Biochemist: How does a binder grip a surface where greasy side chains, charged groups and polar backbone lie side by side? That is the problem at this helix-and-strand site on an antibiotic biosynthesis monooxygenase from Alphaproteobacteria.

The target is: MPILIAGTIDFDPTRAEAAIRDGEPYIEASRREKGCIAYNWALDPLVPGRVHVYEEWEDEPALAGHFRDQSYVSMRDHLGQYGLIKSSVRKYRCDAVASVYDSKGVPRPDFQAEGE

The starting nanobody is: QVQLQESGGGLVQAGGSLRLSCTTSGFPSDLLALSWFRQAPGEEREFVGAINLFLLTTDYADSVKGRFTISRDNAKNTFYLQMNSLKTEDTAVYYCAASEYNIKNLRDESKYEYWGQGTQVTVSS

Here is the predicted structure of the unmutated complex.
């Protein structure tokens, strides 16, 4: 089952962009890890200093490997040096994954498969 | 609903040990600091020890260094204060306090937005 990690980290607004940019080696290393489907950190254009975190991992073993990887430890120490203020990051275990749009391009709120 | 609840207080003889627990639940964002404070009758509340939950660094008051240890049980959202080699001077109401903010001075009680109700520790001679 895929694991999503999503949320926000707030930094000193004057340092948030540098936190992401100077963290590039750790971000790139995480993207190359076994079972990493997505790994991204993005500035919020409307809330100064806010960074959005989005990660997707194939399963719990993949995420466990990430948490033991040196790139994860190094990134955490790195972020602590850039005026980290607040964090709200959660993990979600998916029991279903579906496209937002059905075969006719109609957005659907349900997870039922359509032969259309 | 946010909850911060201490337990494990009681009566113990000097030289003994006691473990306090602080159970946390219902927080809308991550906790970044957890601290223990204490207050003896007629005295101001004083810092005991704290942990920065992002960096996993600890700070302890000089009066408790080497005797008290803060730890965490991630599975239950519970934090512990292990108190060894207890002295009569350790008699106080012990409070856990928490913050969702990264706190530079962990000893500054004004920086903690959440407080437990306290648990009494009495160290007899």
């Amino acid at each position: 089952m895929p694991i999503l990690i999503a949320g926000t980290i707030d930094f000193d607004p004057t340092r948030a962009e540098a936190a992401i940019r100077d963290g590039e080696p750790y971000i790139e290393a995480s993207r190359r890890e076994k079972g990493c489907i997505a790994y991204n950190w993005a500035l919020d254009p409307l809330v100064p200093g806010r960074v959005h975190v989005y990660e997707e991992w194939e399963d719990e073993p993949a995420l466990a490997g990430h948490f033991r990887d040196q790139s994860y430890v190094s990134m955490r120490d790195h972020l602590g040096q850039y005026g980290l203020i607040k964090s709200s990051v959660r993990k979600y275990r998916c029991d279903a994954v579906a496209s937002v749009y059905d075969s006719k391009g109609v957005p659907r709120p349900d997870f039922q498969a359509e032969g259309e | 609903q946010v909850q911060l609840q201490e337990s494990g207080g009681g009566l113990v003889q000097a030289g003994g040990s006691l473990r306090l627990s602080c159970t946390t639940s219902g927080f809308p964002s991550d906790l970044l600091a957890l601290s223990w404070f204490r207050q003896a009758p007629g005295e101001e509340r004083e810092f005991v020890g704290a942990i920065n939950l992002f960096l996993l660094t600890t700070d302890y008051a000089d009066s408790v260094k080497g005797r008290f240890t803060i730890s965490r049980d991630n599975a239950k959202n519970t934090f512990y204060l292990q108190m060894n080699s207890l002295k009569t001077e350790d008699t106080a109401v012990y409070y856990c306090a928490a913050s969702e903010y990264n706190i530079k001075n962990l000893r500054d009680e004004s920086k903690y937005e959440y407080w437990g109700q306290g648990t009494q520790v009495t160290v007899s001679s």

Structural biologist: Structures and outcomes here all come from computer prediction, with nothing measured in a lab. Numbering runs sequentially along each chain, without an antibody scheme. Each trial is compared with the reference, the best design so far.

Biochemist: How does swapping the binder's aspartate 30 to glutamine change affinity?

Structural biologist: It probably lowers it sharply. In CDR1, Asp30 hydrogen-bonds to target Ser87 and the backbone of Val89. Glutamine yields no reliable pose, perhaps because a longer, neutral side chain fits that network poorly.

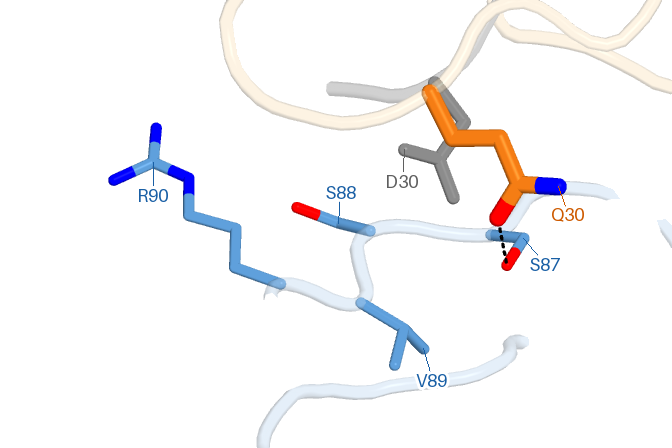
Aspartate 30 to glutamine, with the old side chain gray, the new one orange, and target Ser87, Ser88, Val89 and Arg90 blue. Dashes in these pictures mark polar contacts in a single prediction; the text counts only contacts that most of the models share.

Biochemist: What happens to binding with tyrosine 101 to phenylalanine?

Structural biologist: It likely stays put. Either ring at this CDR3 position rests against target Ile85 and Lys86, so the hydroxyl seems dispensable. Binder Pro28 and Asp30 gain contacts with target Ser88, without evident benefit. The reference keeps tyrosine.

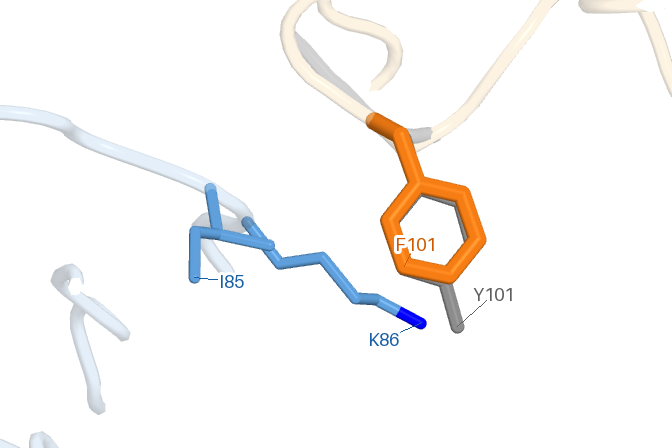
Tyrosine 101 to phenylalanine, beside target Ile85 and Lys86.

Biochemist: Would you expect glutamate 100 to tryptophan to help engagement?

Structural biologist: No, it should hinder it badly. Glu100 in CDR3 only grazes target Ile85 and Lys86, yet the variant has no convincing placement. Added bulk or lost attraction to the lysine could be responsible.

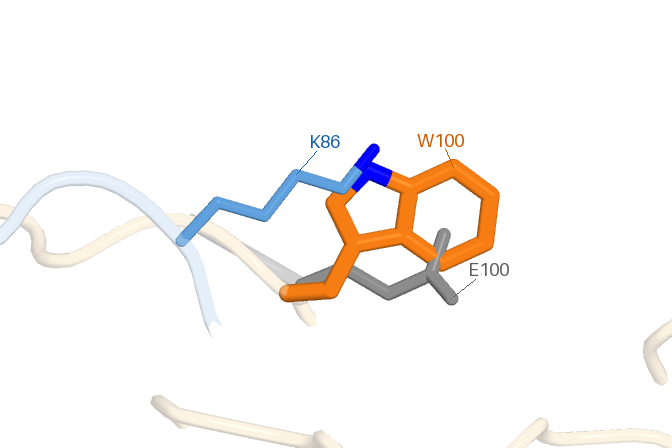
Glutamate 100 to tryptophan, overlaid on the reference pose beside target Lys86.

Biochemist: What does asparagine 102 to methionine do to affinity?

Structural biologist: It probably raises it. This CDR3 residue gives up a hydrogen bond to the backbone of target Leu84, keeps its backbone pairing with Ile85, and now nestles against both. A flexible, nonpolar chain plausibly suits these greasy neighbours. This becomes the reference.

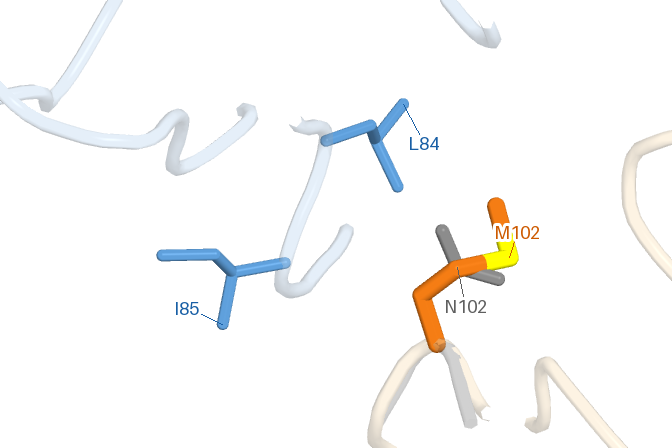
Asparagine 102 to methionine, with target Leu84 and Ile85.

Biochemist: Where does binding go with aspartate 30 to serine?

Structural biologist: Likely far down. In this reference, Asp30 adds a salt bridge with target Arg90 to its hydrogen bonds. Serine gives no dependable pose, suggesting that a small hydroxyl cannot replace the carboxylate.

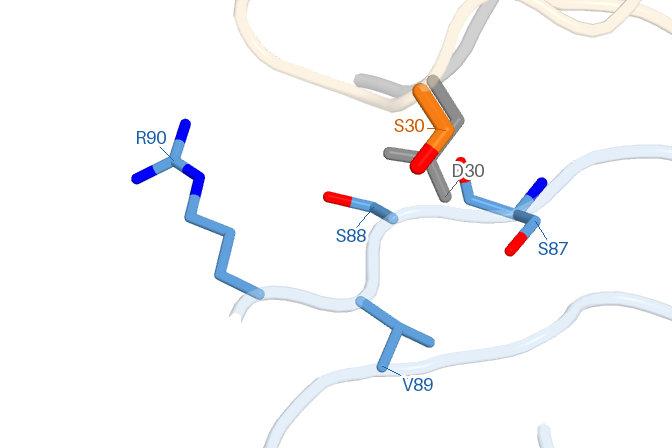
Aspartate 30 to serine, near target Ser87, Val89 and Arg90.

Biochemist: Should serine 29 to phenylalanine help the binder engage?

Structural biologist: No, it should hinder engagement. This CDR1 position trades contact with target Ser88 for Lys86, and binder Glu100 gains a salt bridge to that lysine. The ring may shift the loop unfavorably, though the contacts don't settle why.

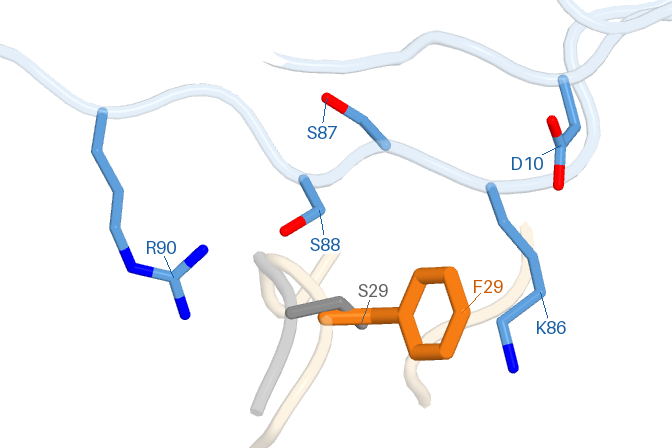
Serine 29 to phenylalanine, with target Lys86, Ser88 and their neighbours.

Biochemist: How does methionine 102 to leucine affect affinity?

Structural biologist: It probably lowers it greatly. Methionine lies against target Leu84 and Ile85, whereas leucine leaves the complex without a trustworthy arrangement. Being greasy seems insufficient, and leucine's branched shape may fit badly.

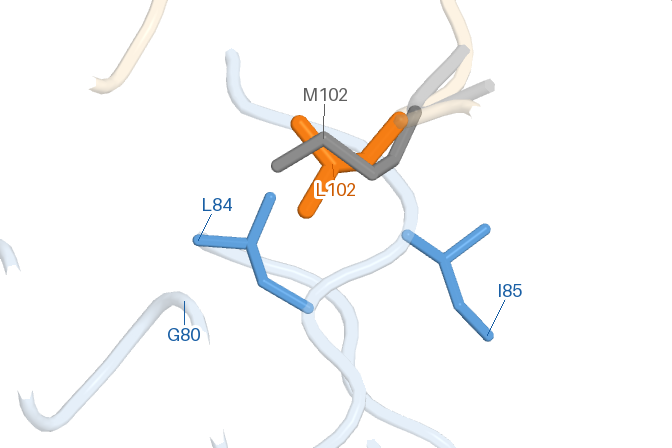
Methionine 102 to leucine, beside target Gly80, Leu84 and Ile85.

Biochemist: What happens to binding with phenylalanine 54 to tryptophan?

Structural biologist: It likely goes up. Both rings at this CDR2 position press against target Arg76, Leu79 and Leu84. Phenylalanine hydrogen-bonds to Arg76 through its own backbone, while tryptophan bonds to the arginine's backbone, presumably through its indole NH. That donor and the broader ring may both help. Trp54 joins Met102 in the reference.

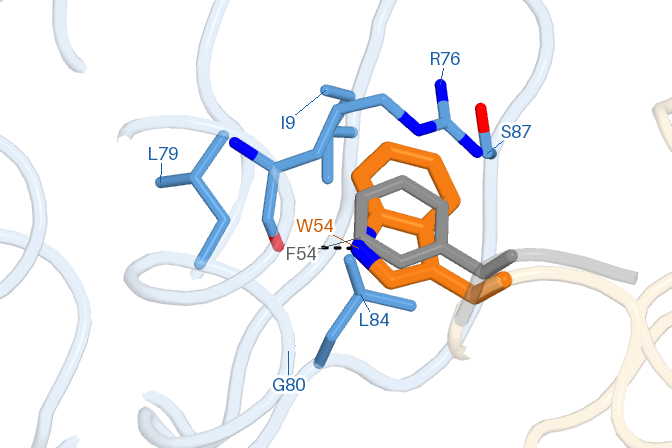
Phenylalanine 54 to tryptophan, among target Arg76, Leu79 and Leu84.

Biochemist: Would aspartate 30 to leucine help engagement?

Structural biologist: No, it should weaken it. Leucine preserves the backbone pairing and packing with target Ser87, but loses the other hydrogen bonds to Ser87 and Val89. Binder Pro28 also loses its bond to target Arg90. Again, the carboxylate appears to matter.

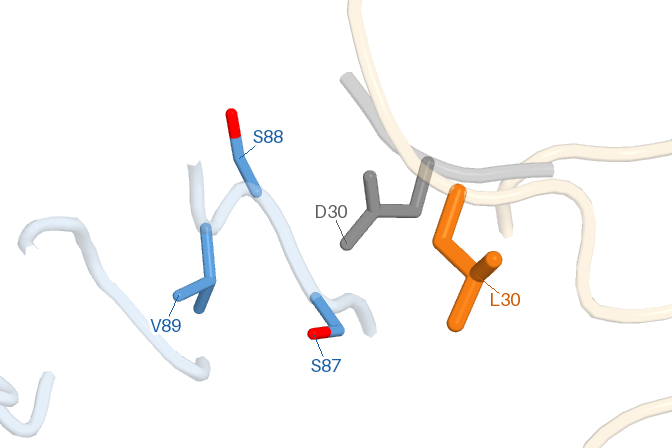
Aspartate 30 to leucine, alongside target Ser87, Ser88 and Val89.

Biochemist: How does tryptophan 54 to leucine change affinity?

Structural biologist: It probably cuts it steeply. Leucine still touches target Leu84 but loses Arg76 and Leu79, apparently being too small to reach the helix.

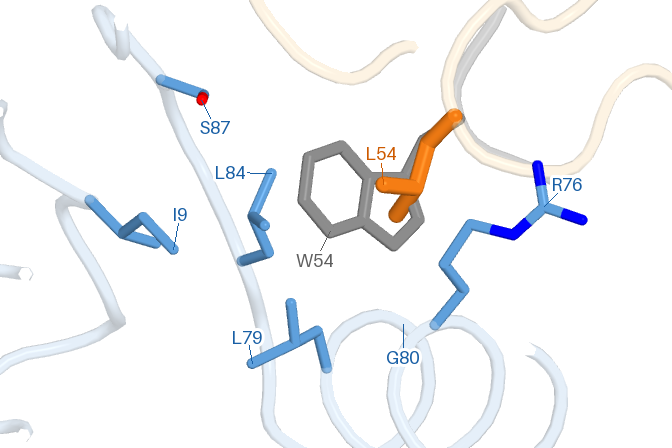
Tryptophan 54 to leucine, with target Arg76, Leu79 and Leu84.

Biochemist: What becomes of binding with leucine 32 to glutamate?

Structural biologist: It likely falls a long way. Leu32 in CDR1 leans on target Lys86, and glutamate gives no credible pose despite its complementary charge. Leucine may be covering the lysine's hydrocarbon stem, where burying an acid would be costly.

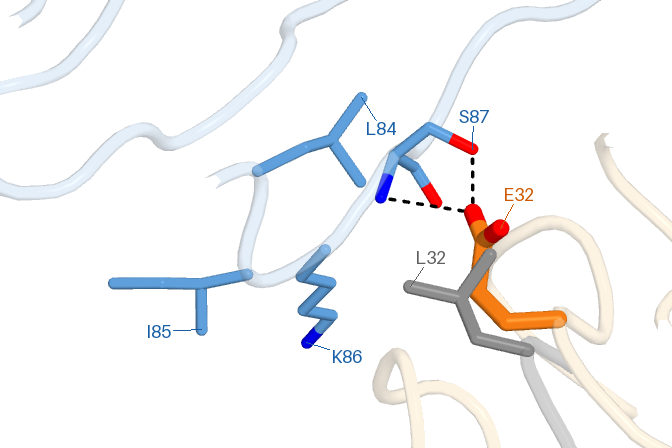
Leucine 32 to glutamate, near target Leu84 through Ser87.

Biochemist: Would you expect leucine 32 to valine, together with glutamate 100 to lysine, to help?

Structural biologist: No, they should hinder engagement severely. Both original residues border target Lys86, and the variant cannot be placed with confidence. Shorter reach and charge repulsion are possible causes that this trial cannot separate.

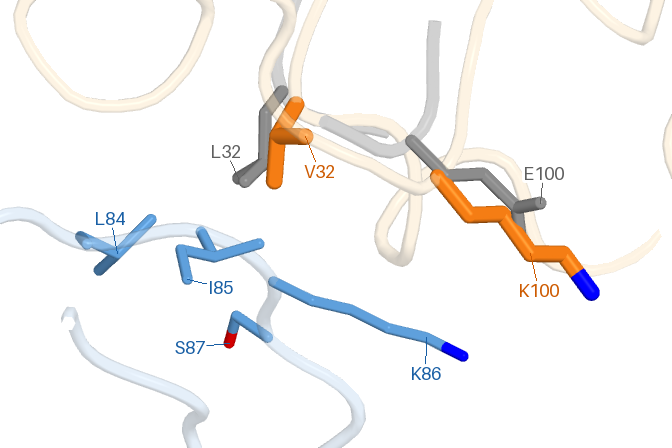
Leucine 32 to valine and glutamate 100 to lysine, with target Leu84 through Ser87.

Biochemist: How does glutamate 100 to lysine alone change affinity?

Structural biologist: It probably lowers it sharply. Lysine, like glutamate, only brushes target Ile85 and Lys86, but binder Asp30 loses its bond to target Val89. Both replacements at 100 remove an acid near Lys86, so charge may matter. This swap could account for the previous loss, leaving valine's effect unknown.

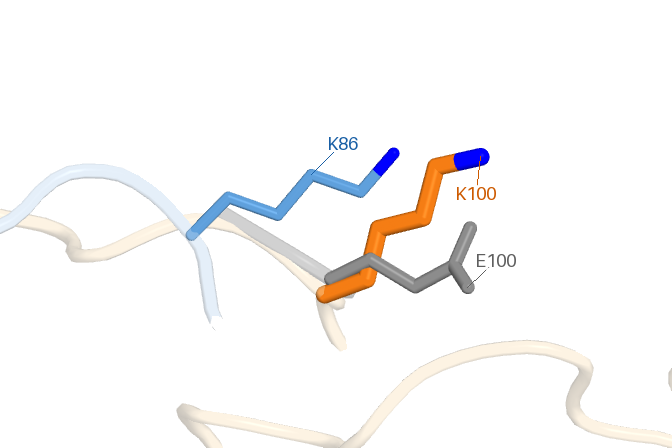
Glutamate 100 to lysine, beside target Lys86.

Biochemist: What happens to binding with leucine 32 to phenylalanine plus tyrosine 101 to asparagine?

Structural biologist: It likely drops heavily. Both original residues contact target Lys86, with Tyr101 also covering Ile85, and no reliable pose remains. Crowding at 32, losing the ring at 101, or both could explain it.

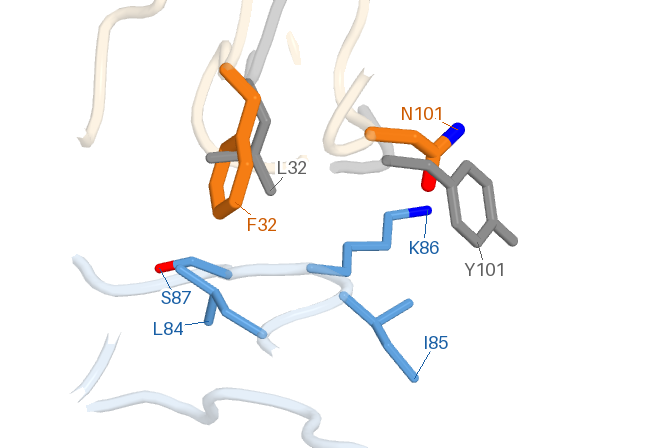
Leucine 32 to phenylalanine and tyrosine 101 to asparagine, near target Ile85 and Lys86.

Biochemist: Should methionine 102 to tryptophan with lysine 104 to glutamate help engagement?

Structural biologist: Yes, it should help. Trp102 keeps methionine's contacts and adds target Gly80, while binder Trp54 now reaches target Ile9. Position 104, also in CDR3, makes no lasting contact either way, though an acid might suit this lysine- and arginine-bearing site. Neither swap can take sole credit, and both enter the reference.

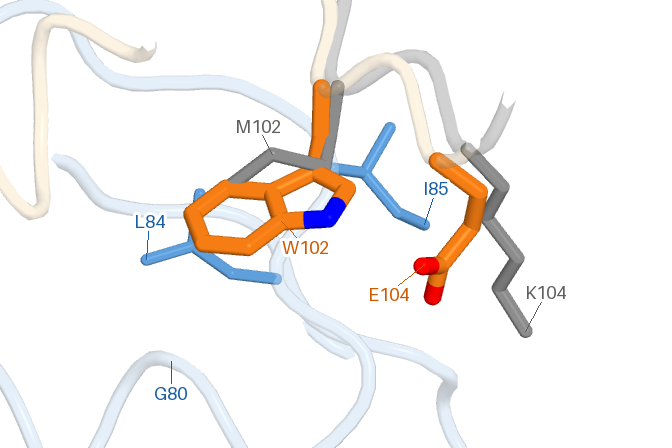
Methionine 102 to tryptophan and lysine 104 to glutamate, with target Gly80, Leu84 and Ile85.

Biochemist: What does tryptophan 54 to glutamine do to affinity?

Structural biologist: It probably lowers it greatly. Glutamine still bonds to the backbone of target Arg76 and touches Leu84, but loses the packing against Ile9, Arg76, Leu79 and Ser87. A new hydrogen bond from binder Tyr101 to target Lys86 doesn't compensate. A donor without the broad ring seems inadequate.

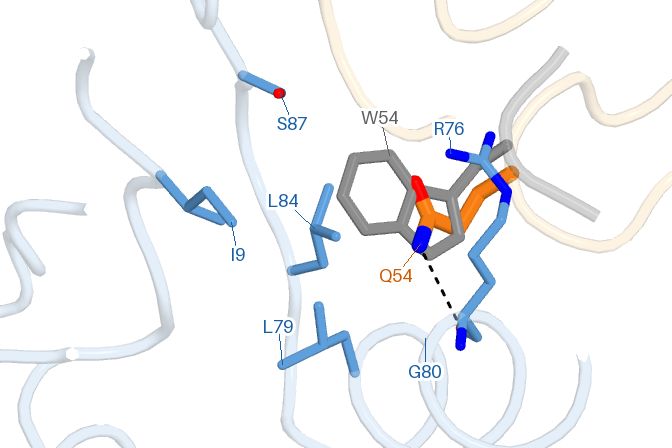
Tryptophan 54 to glutamine, among target Ile9, Arg76, Leu79, Leu84 and Ser87.

Biochemist: Which design comes out best overall?

Structural biologist: The one carrying Trp54, Trp102 and Glu104, which is predicted to bind far better than the starting nanobody, with a confidently modelled interface.

Its sequence is: QVQLQESGGGLVQAGGSLRLSCTTSGFPSDLLALSWFRQAPGEEREFVGAINLWLLTTDYADSVKGRFTISRDNAKNTFYLQMNSLKTEDTAVYYCAASEYWIENLRDESKYEYWGQGTQVTVSS

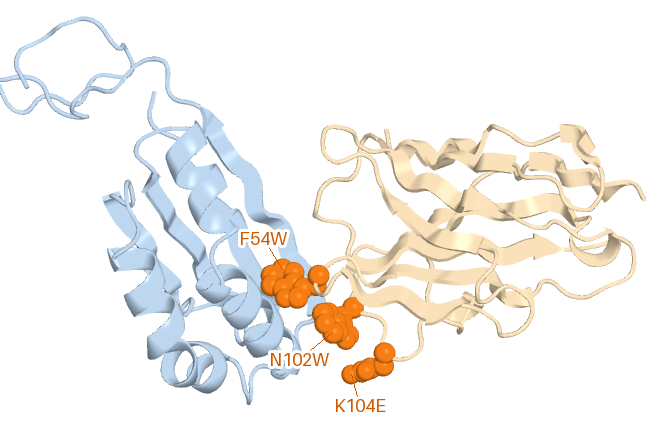
The whole final complex, with the target pale blue, the binder pale orange, and side chains that differ from the start as orange spheres.

Biochemist: So what does this target want from a binder?

Structural biologist: The predictions favor broad nonpolar contact beside a hydrogen-bonded strand. Binder positions 30 and 102 pair with the backbone of target Ser87 and Ile85, and aspartate at 30 adds side-chain hydrogen bonds. At 54, they favor tryptophan, spanning target Ile9, Arg76, Leu79 and Leu84. At 102, they favor methionine or, better still when accompanied by Glu104, tryptophan. Around target Lys86, they favor keeping the binder's Leu32, Glu100 and an aromatic ring at 101.

They argue against replacing Asp30, shrinking the side chain at 54, or placing phenylalanine at 29, glutamate at 32 or leucine at 102. They also warn against treating light contact as freedom to substitute, since Glu100 scarcely meets the target yet tolerates neither tryptophan nor lysine.